The starting design is a 120-residue nanobody modelled against a bacterial RelE/ParE family toxin from a type II toxin-antitoxin system.

Target: MNRRRVVFSPEAQADLLDLYEWIADAASPETAMAYIARVEQFISGFEIGAERGGRRDDVRPGLRTIGFERRLTIAFVVGEDVTILRVFYGGRNWEGALGSH

Starting nanobody: QVQLVESGGGLVQAGGSLRLSCAASGSILRPLIWGWYRQAPGKQREVVATSTSRRSTNYADSVKGRFTISRDNDKNTVDLQMNNLKPEDTADYYCRAEGLTDSGGLADYWGQGTQVTVSS

Computed backbone of the complex, before any changes:
Amino acid sequence: MNRRRVVFSPEAQADLLDLYEWIADAASPETAMAYIARVEQFISGFEIGAERGGRRDDVRPGLRTIGFERRLTIAFVVGEDVTILRVFYGGRNWEGALGSH
Amino acid sequence: QVQLVESGGGLVQAGGSLRLSCAASGSILRPLIWGWYRQAPGKQREVVATSTSRRSTNYADSVKGRFTISRDNDKNTVDLQMNNLKPEDTADYYCRAEGLTDSGGLADYWGQGTQVTVSS
């Protein structure tokens, strides 16, 4: 398996902050930090075996998506690096947000 | 490399105040989330306060109204103002930063801690 660096787009960074702030307000900062830590641990695994999840070239060339704990959809592309494009919560319309550009 | 260094801990009487500071040094760090944690003897480490890059703040219920987290992006520091201290606040206090490296990856850093003791 190839080892790749995992990098976050500016939009994925904002998605993580949105997720943190939502959970911290709805539950607690402890719950929010714990959840973000699990998300980051899951995504860090993409360094090895990044060719995972479902291919969605119909939405955007090269796009892959994978679910996390049935709550998140992680959208990413695999190249020299693994680039995390977005982290969508729940039933958000991620397909519209990632349509071909 | 980023190193986090806490300062400002010490001994204080109940009802008193302390200001903890955490400075990041070394490589450029762009924190998304700063946090202060504490650990009392025999207890698990717990979140005390957090501040995001959008300046959203959150506090543990036990410290709301008494503690204030603030950050200074120019100095690359985060502070915890602790007022009306109680013996129950006695703990080692740790700074944590989650942020981006220059290459765009995520990194998670912890300080070595500073001791706060509140006497009755």
């Amino acid at each position: 398996m190839n080892r790749r660096r995992v990098v976050f787009s500016p939009e994925a960074q904002a998605d993580l902050l949105d997720l943190y702030e939502w959970i911290a307000d709805a539950a607690s900062p402890e719950t929010a930090m714990a959840y973000i830590a699990r998300v980051e641990q899951f995504i860090s695994g993409f360094e090895i075996g990044a060719e995972r999840g479902g291919r969605r070239d119909d939405v955007r060339p090269g796009l892959r998506t994978i679910g996390f704990e049935r709550r998140l959809t992680i959208a990413f592309v695999v190249g020299e690096d693994v680039t995390i494009l977005r982290v969508f919560y729940g039933g958000r319309n991620w397909e519209g947000a990632l349509g071909s550009h | 490399q980023v190193q986090l260094v806490e300062s400002g801990g010490g001994l204080v009487q109940a009802g008193g105040s302390l200001r903890l500071s955490c400075a990041a040094s070394g490589s450029i760090l762009r924190p998304l989330i700063w946090g202060w944690y504490r650990q009392a003897p025999g207890k698990q480490r717990e979140v005390v306060a957090t501040s995001t890059s959008r300046r959203s703040t959150n506090y543990a219920d036990s410290v709301k109204g008494r503690f204030t987290i603030s950050r200074d992006n120019d100095k690359n520091t985060v502070d915890l103002q602790m007022n009306n201290l109680k013996p129950e606040d006695t703990a080692d206090y740790y700074c944590r930063a989650e942020g981006l490296t220059d290459s765009g990856g995520l990194a998670d850093y912890w300080g070595q801690g500073t001791q706060v003791t509140v006497s009755s």

Numbering runs sequentially along each chain, not by an antibody scheme. CDR1 and CDR2 cover the target's helical residues Leu17, Tyr20, Glu21 and Met33, while CDR3 reaches a strand at its Phe8. All structures are computed, and each change in binding reflects how a prediction model rates the interface, not a measurement. Each mutant is built from and compared with the reference, the best design so far.

The first mutant combines Ser53Val, Arg54Lys and Ser103Glu. Ser53 grazes target Leu17, Arg54 forms salt bridges with target Asp18 and Glu21, and Ser103 rests on target Arg5. It is expected to be a weaker binder. No reliable pose emerges; lysine may bridge two acids less well than arginine, but that swap is not isolated.

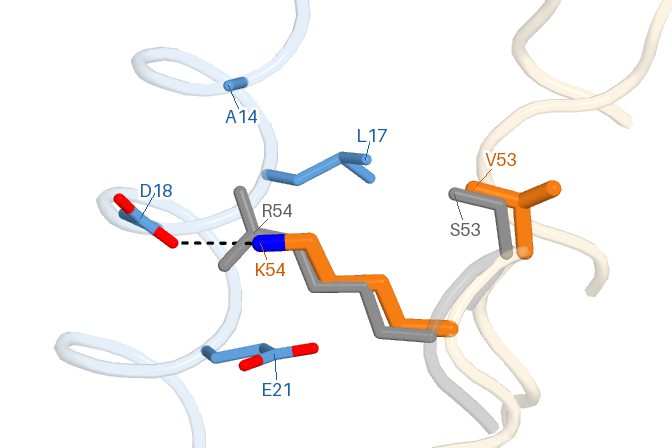
Arg54Lys and Ser53Val near target Leu17, Asp18 and Glu21, with old side chains gray, new ones orange and target residues blue. In every panel, a dashed line is a polar contact in that particular model; the discussion ignores those that don't recur across predictions.

Thr50Tyr changes a CDR2 residue that hydrogen-bonds to target Tyr20 and lies against it. The prediction is for weaker binding. The nanobody cannot be placed with confidence, perhaps because a ring does not fit where threonine sits.

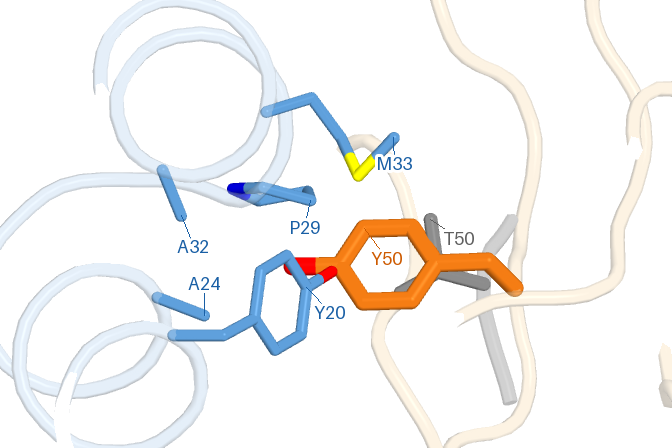
Thr50Tyr laid onto the reference pose, near target Tyr20, Pro29 and Met33.

Gly105Leu adds a side chain where CDR3 skims target Val6 and Val7. This mutant is expected to bind more weakly. Its pose is uncertain; the loop may need glycine's small size or flexibility beside the strand.

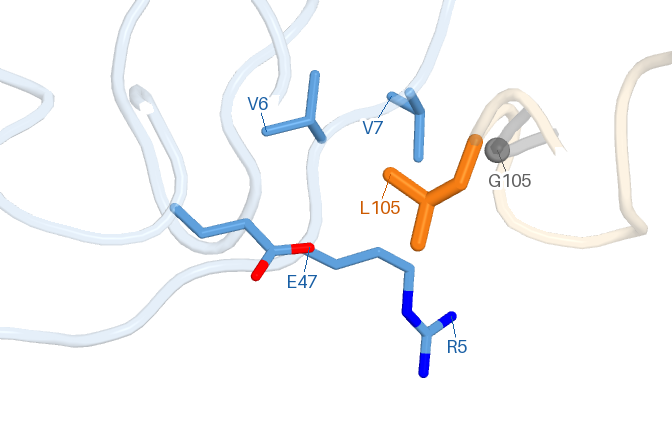
Gly105Leu laid onto the reference pose, near target Arg5, Val6 and Val7.

Thr52Ser, Ser53Gly and Ser103Lys come together. Thr52 touches target Leu17 and Tyr20 and hydrogen-bonds to Glu21, while the serines lie by target Leu17 and Arg5. A weaker binder is expected. Without a dependable pose, lost packing from threonine's methyl group is only one possible cause.

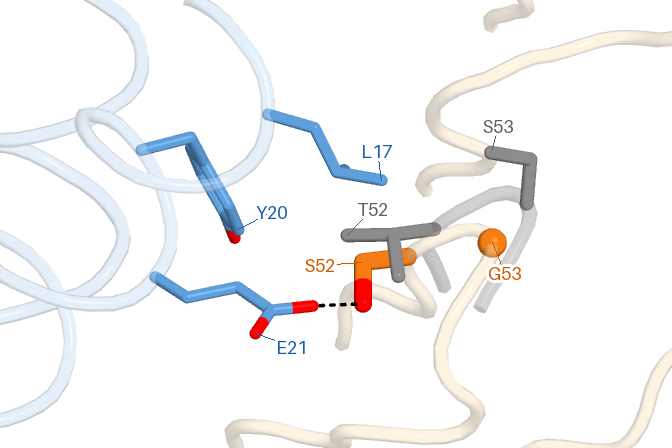
Thr52Ser and Ser53Gly beside target Leu17, Tyr20 and Glu21.

Thr52Asn and Ser53Arg alter the same CDR2 pair, joined by Gly104Asn at a glycine whose backbone hydrogen-bonds to that of target Phe8. Predicted binding weakens. The model settles on no clear arrangement, so the three effects cannot be separated.

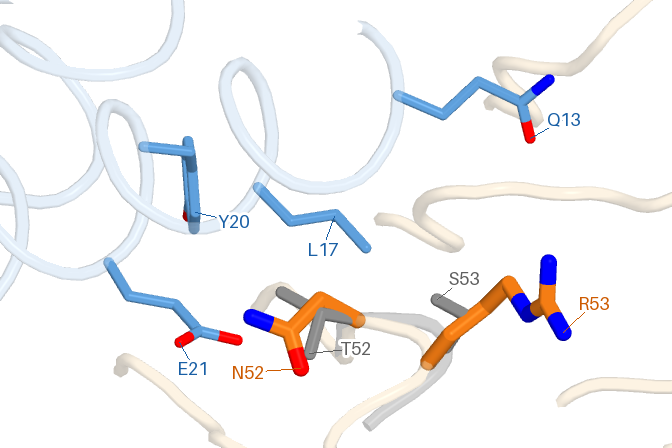
Thr52Asn and Ser53Arg laid onto the reference pose, near target Leu17, Tyr20 and Glu21.

Asn58Tyr replaces a CDR2 residue lying against target Ala24 and Pro29. The mutant is expected to be a much stronger binder and becomes the reference. Tyr58 keeps both contacts and adds target Tyr20 and Glu21, suggesting that its broad ring covers more of the helix.

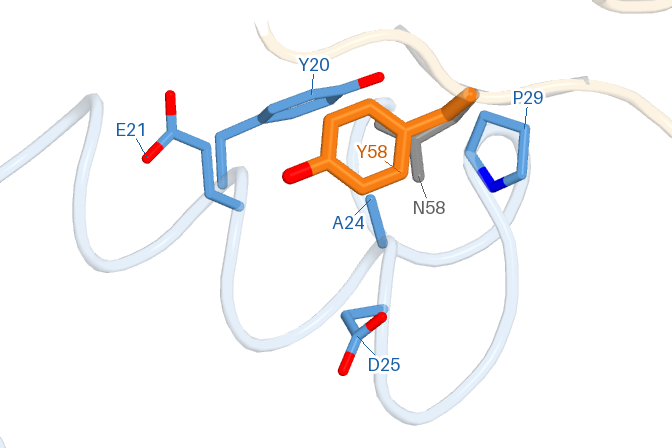
Asn58Tyr among target Tyr20, Glu21, Ala24 and Pro29.

Tyr58Leu trades that ring and its span across the helix for a branched aliphatic chain. Expected binding falls sharply. Leu58 reaches only target Tyr20 and Pro29, and binder Thr52 stops packing against target Glu21, so hydrophobicity alone seems insufficient here.

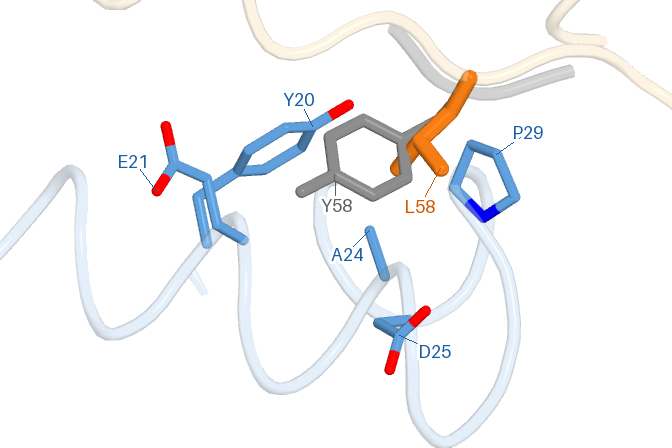
Tyr58Leu beside target Tyr20, Glu21, Ala24 and Pro29.

The next mutant carries Thr50Tyr, Ser103Arg and Gly104Tyr, at residues that meet target Tyr20, Arg5 and Phe8, respectively. It is expected to be a far weaker binder. No trustworthy pose results. Thr50Tyr is unfavorable alone and may contribute, but the share of the CDR3 swaps is unknown.

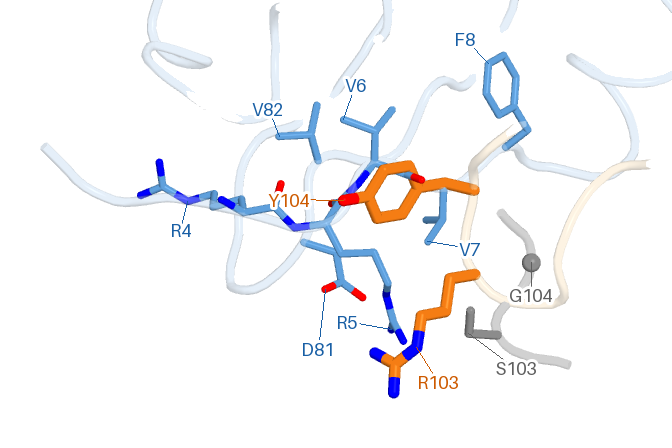
Gly104Tyr and Ser103Arg laid onto the reference pose, along target Arg5 to Phe8.

Tyr58Met puts a flexible chain in place of the ring touching target Tyr20, Glu21, Ala24 and Pro29. Much weaker binding is predicted, and Tyr58 stays. Methionine retains only Ala24 and Pro29, and binder Thr52 again loses its packing with target Glu21. Like leucine, it probably covers too little to stand in for the ring.

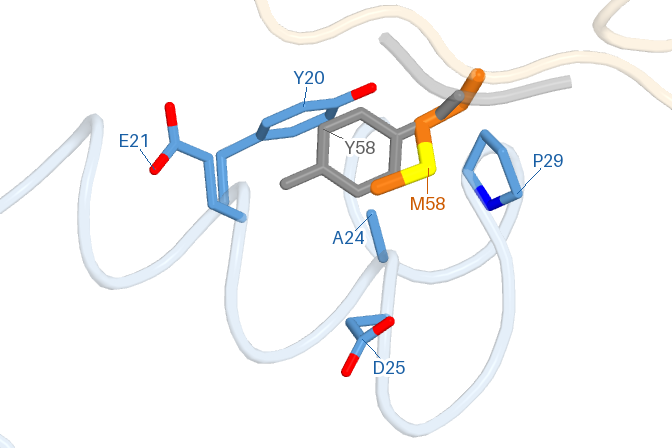
Tyr58Met beside target Tyr20, Glu21, Ala24 and Pro29.

Leu32Tyr enlarges a CDR1 residue resting on target Leu17. The result is expected to be a much weaker binder. Tyr32 keeps that contact and hydrogen-bonds to target Glu40, but binder Val47 loses its backbone hydrogen bond to target Glu30, and binder Ser56 its packing with target Glu21. Accommodating the ring may unsettle distant contacts.

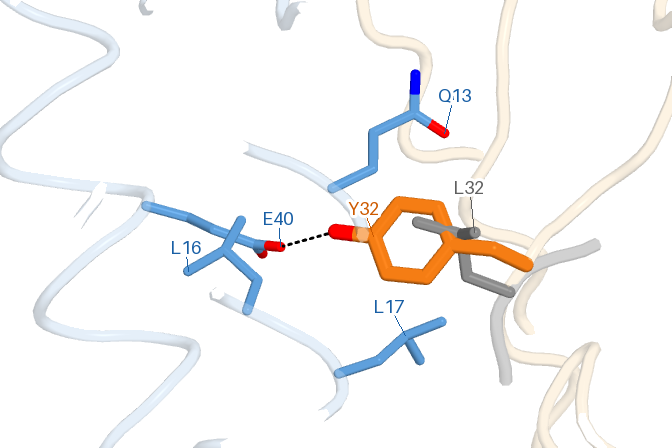
Leu32Tyr near target Gln13, Leu17 and Glu40.

Ser103Glu, now alone, places an acid where serine meets target Arg5. Predicted binding is essentially unchanged, and the swap is not kept. Glu103 only brushes target Arg5 and Val7, apparently without forming a useful salt bridge.

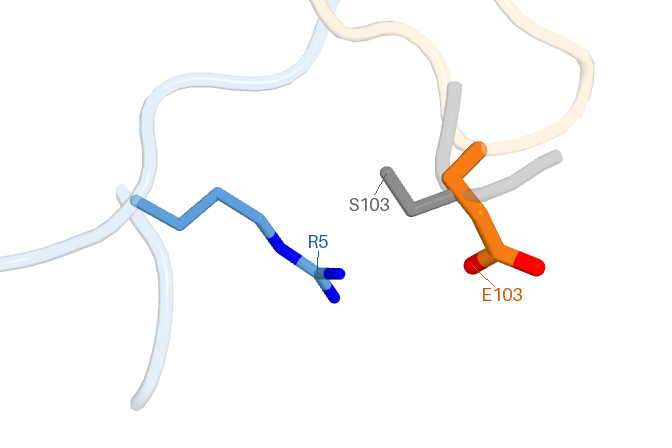
Ser103Glu beside target Arg5.

Glu98Phe replaces a CDR3 acid that sits close to target Glu40. This mutant is expected to be a stronger binder and takes over as the reference. Phe98 lies against target Met33, Ile36 and Ala37, and binder Thr50 also gains contact with that methionine. Relief of charge repulsion and new hydrophobic packing probably both help.

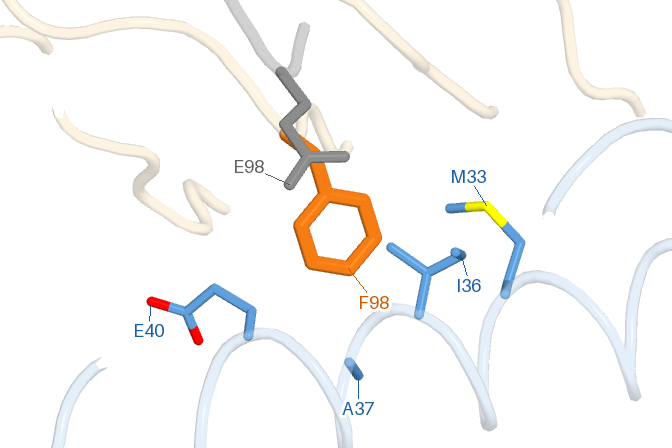
Glu98Phe among target Met33, Ile36, Ala37 and Glu40.

Ala107Gly trims a CDR3 residue in faint contact with target Glu40. The mutant is expected to bind about as well, so the reference stands. Glycine makes the same marginal contact, suggesting that the methyl group matters little.

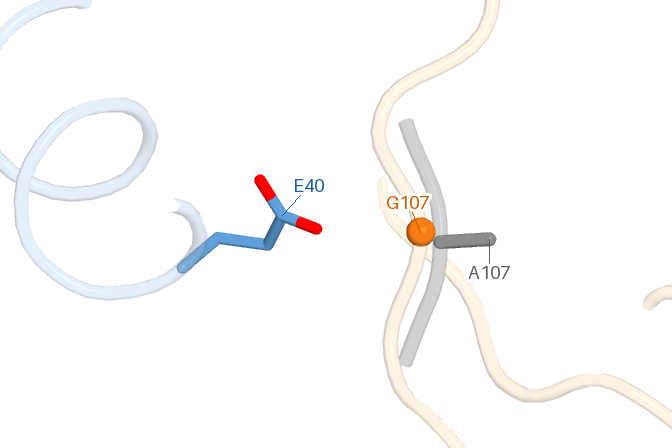
Ala107Gly beside target Glu40.

Tyr58Asn, Ser103Asn and Ala107Gly are tried together, changing the ring on target Tyr20, Glu21, Ala24 and Pro29 and the residues by target Arg5 and Glu40. A stronger binder is expected, and all three swaps carry forward. Asn58 holds only target Pro29, while positions 103 and 107 keep their contacts. Binder Ile33 gains target Leu17, and binder Ser56 loses a hydrogen bond to target Glu21. These contacts do not readily explain the gain, given tyrosine's earlier advantage and the neutrality of Ala107Gly alone, and no single swap can take the credit.

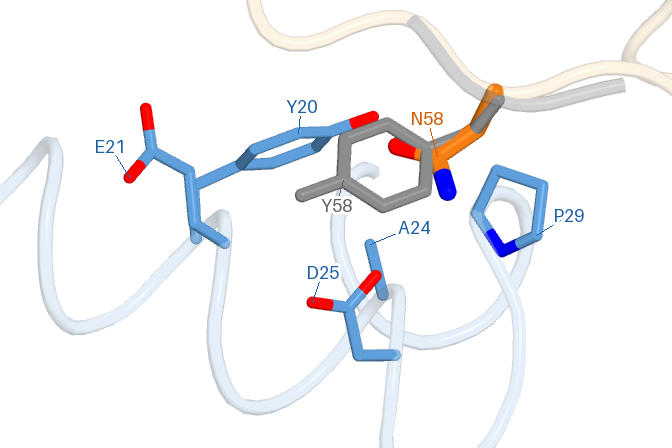
Tyr58Asn beside target Tyr20, Glu21, Ala24 and Pro29.

Leu32Tyr, Gly35Trp and Asn103Arg form the next mutant. Leu32 now rests on target Gln13, Gly35 grazes target Met33, and Asn103 meets target Arg5. Binding is predicted to be far weaker. The pose shifts: Tyr32 lies against target Leu16, Leu17, Tyr20 and Ile36, while binder Ile33 loses Leu17 and Ile36. Trp35 finds no steady partner, and Arg103 sits near the like charge of target Arg5. Displacement of Ile33 and repulsion may both contribute.

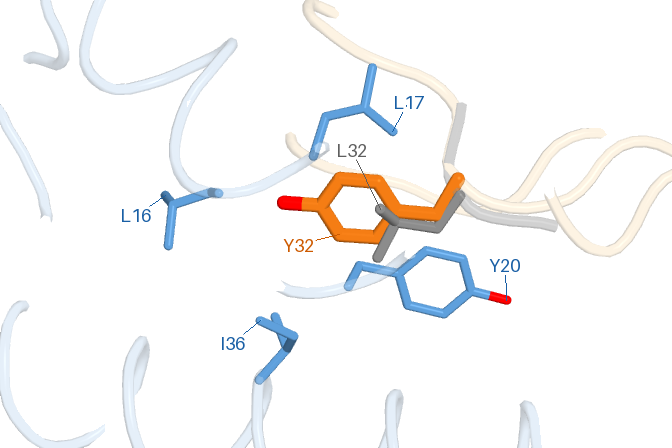
Leu32Tyr near target Leu16, Leu17, Tyr20 and Ile36, with the old binder laid onto the new pose.

Leu32Arg swaps the leucine on target Gln13 for a long, charged chain. This is expected to be a much weaker binder. Arg32 hardly reaches target Leu17, and binder Ile33, Asn103 and Gly104 lose their links to target Ile36, Arg5 and Phe8, respectively. As with tyrosine, a larger residue here seems to disturb the wider interface.

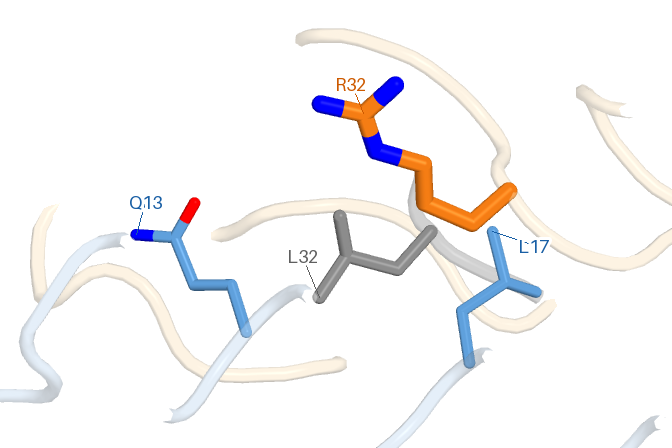
Leu32Arg near target Gln13 and Leu17.

Ile33Ser puts a small polar residue where isoleucine contacts target Leu17, Tyr20, Met33 and Ile36. Expected binding drops steeply. No convincing pose remains, plausibly because serine cannot fill this hydrophobic patch.

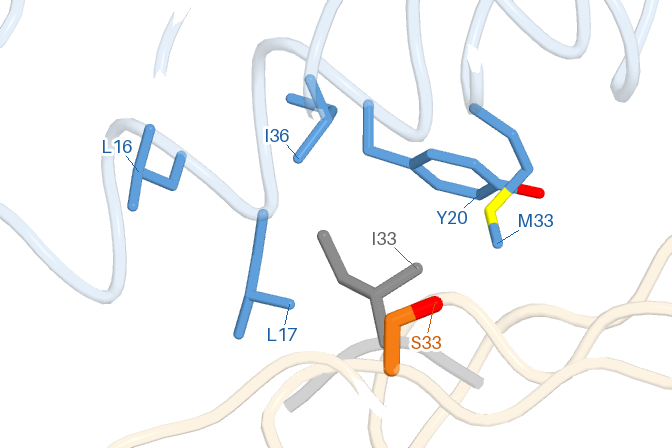
Ile33Ser laid onto the reference pose, among target Leu17, Tyr20, Met33 and Ile36.

The best design overall carries Glu98Phe, Ser103Asn and Ala107Gly, with position 58 back to asparagine. It has a confidently modelled interface and is expected to be a much stronger binder than the start.

Final nanobody: QVQLVESGGGLVQAGGSLRLSCAASGSILRPLIWGWYRQAPGKQREVVATSTSRRSTNYADSVKGRFTISRDNDKNTVDLQMNNLKPEDTADYYCRAFGLTDNGGLGDYWGQGTQVTVSS

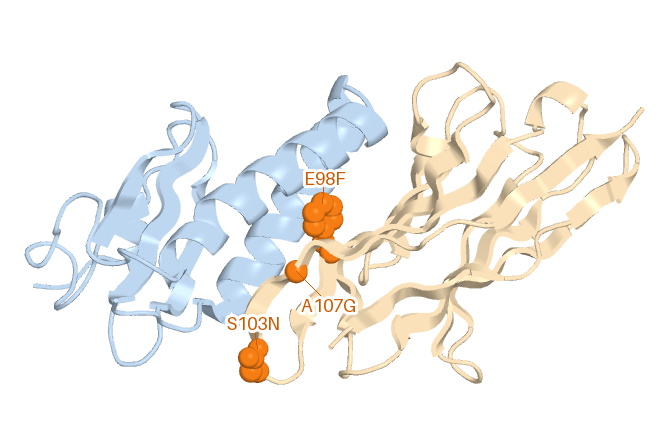
The final complex, with the target pale blue, the binder pale orange and side chains that differ from the start as orange spheres.

The predictions favor a hydrophobic center, with binder Ile33 and Phe98 covering target Leu17, Tyr20, Met33, Ile36 and Ala37. Around it, the best design keeps compact Thr50 and Thr52 hydrogen-bonded to target Tyr20 and Glu21, Arg54 paired with target Asp18 and Glu21, and Gly104 and Gly105 beside the target strand. Binder position 58 depends on context: tyrosine far outperforms asparagine, leucine and methionine in single swaps, yet asparagine serves in the best combination. Positions 103 and 107 tolerate some change. The predictions argue against tyrosine or arginine at 32, a small polar residue at 33, bulk at 50 or 105, and an acid at 98 facing target Glu40.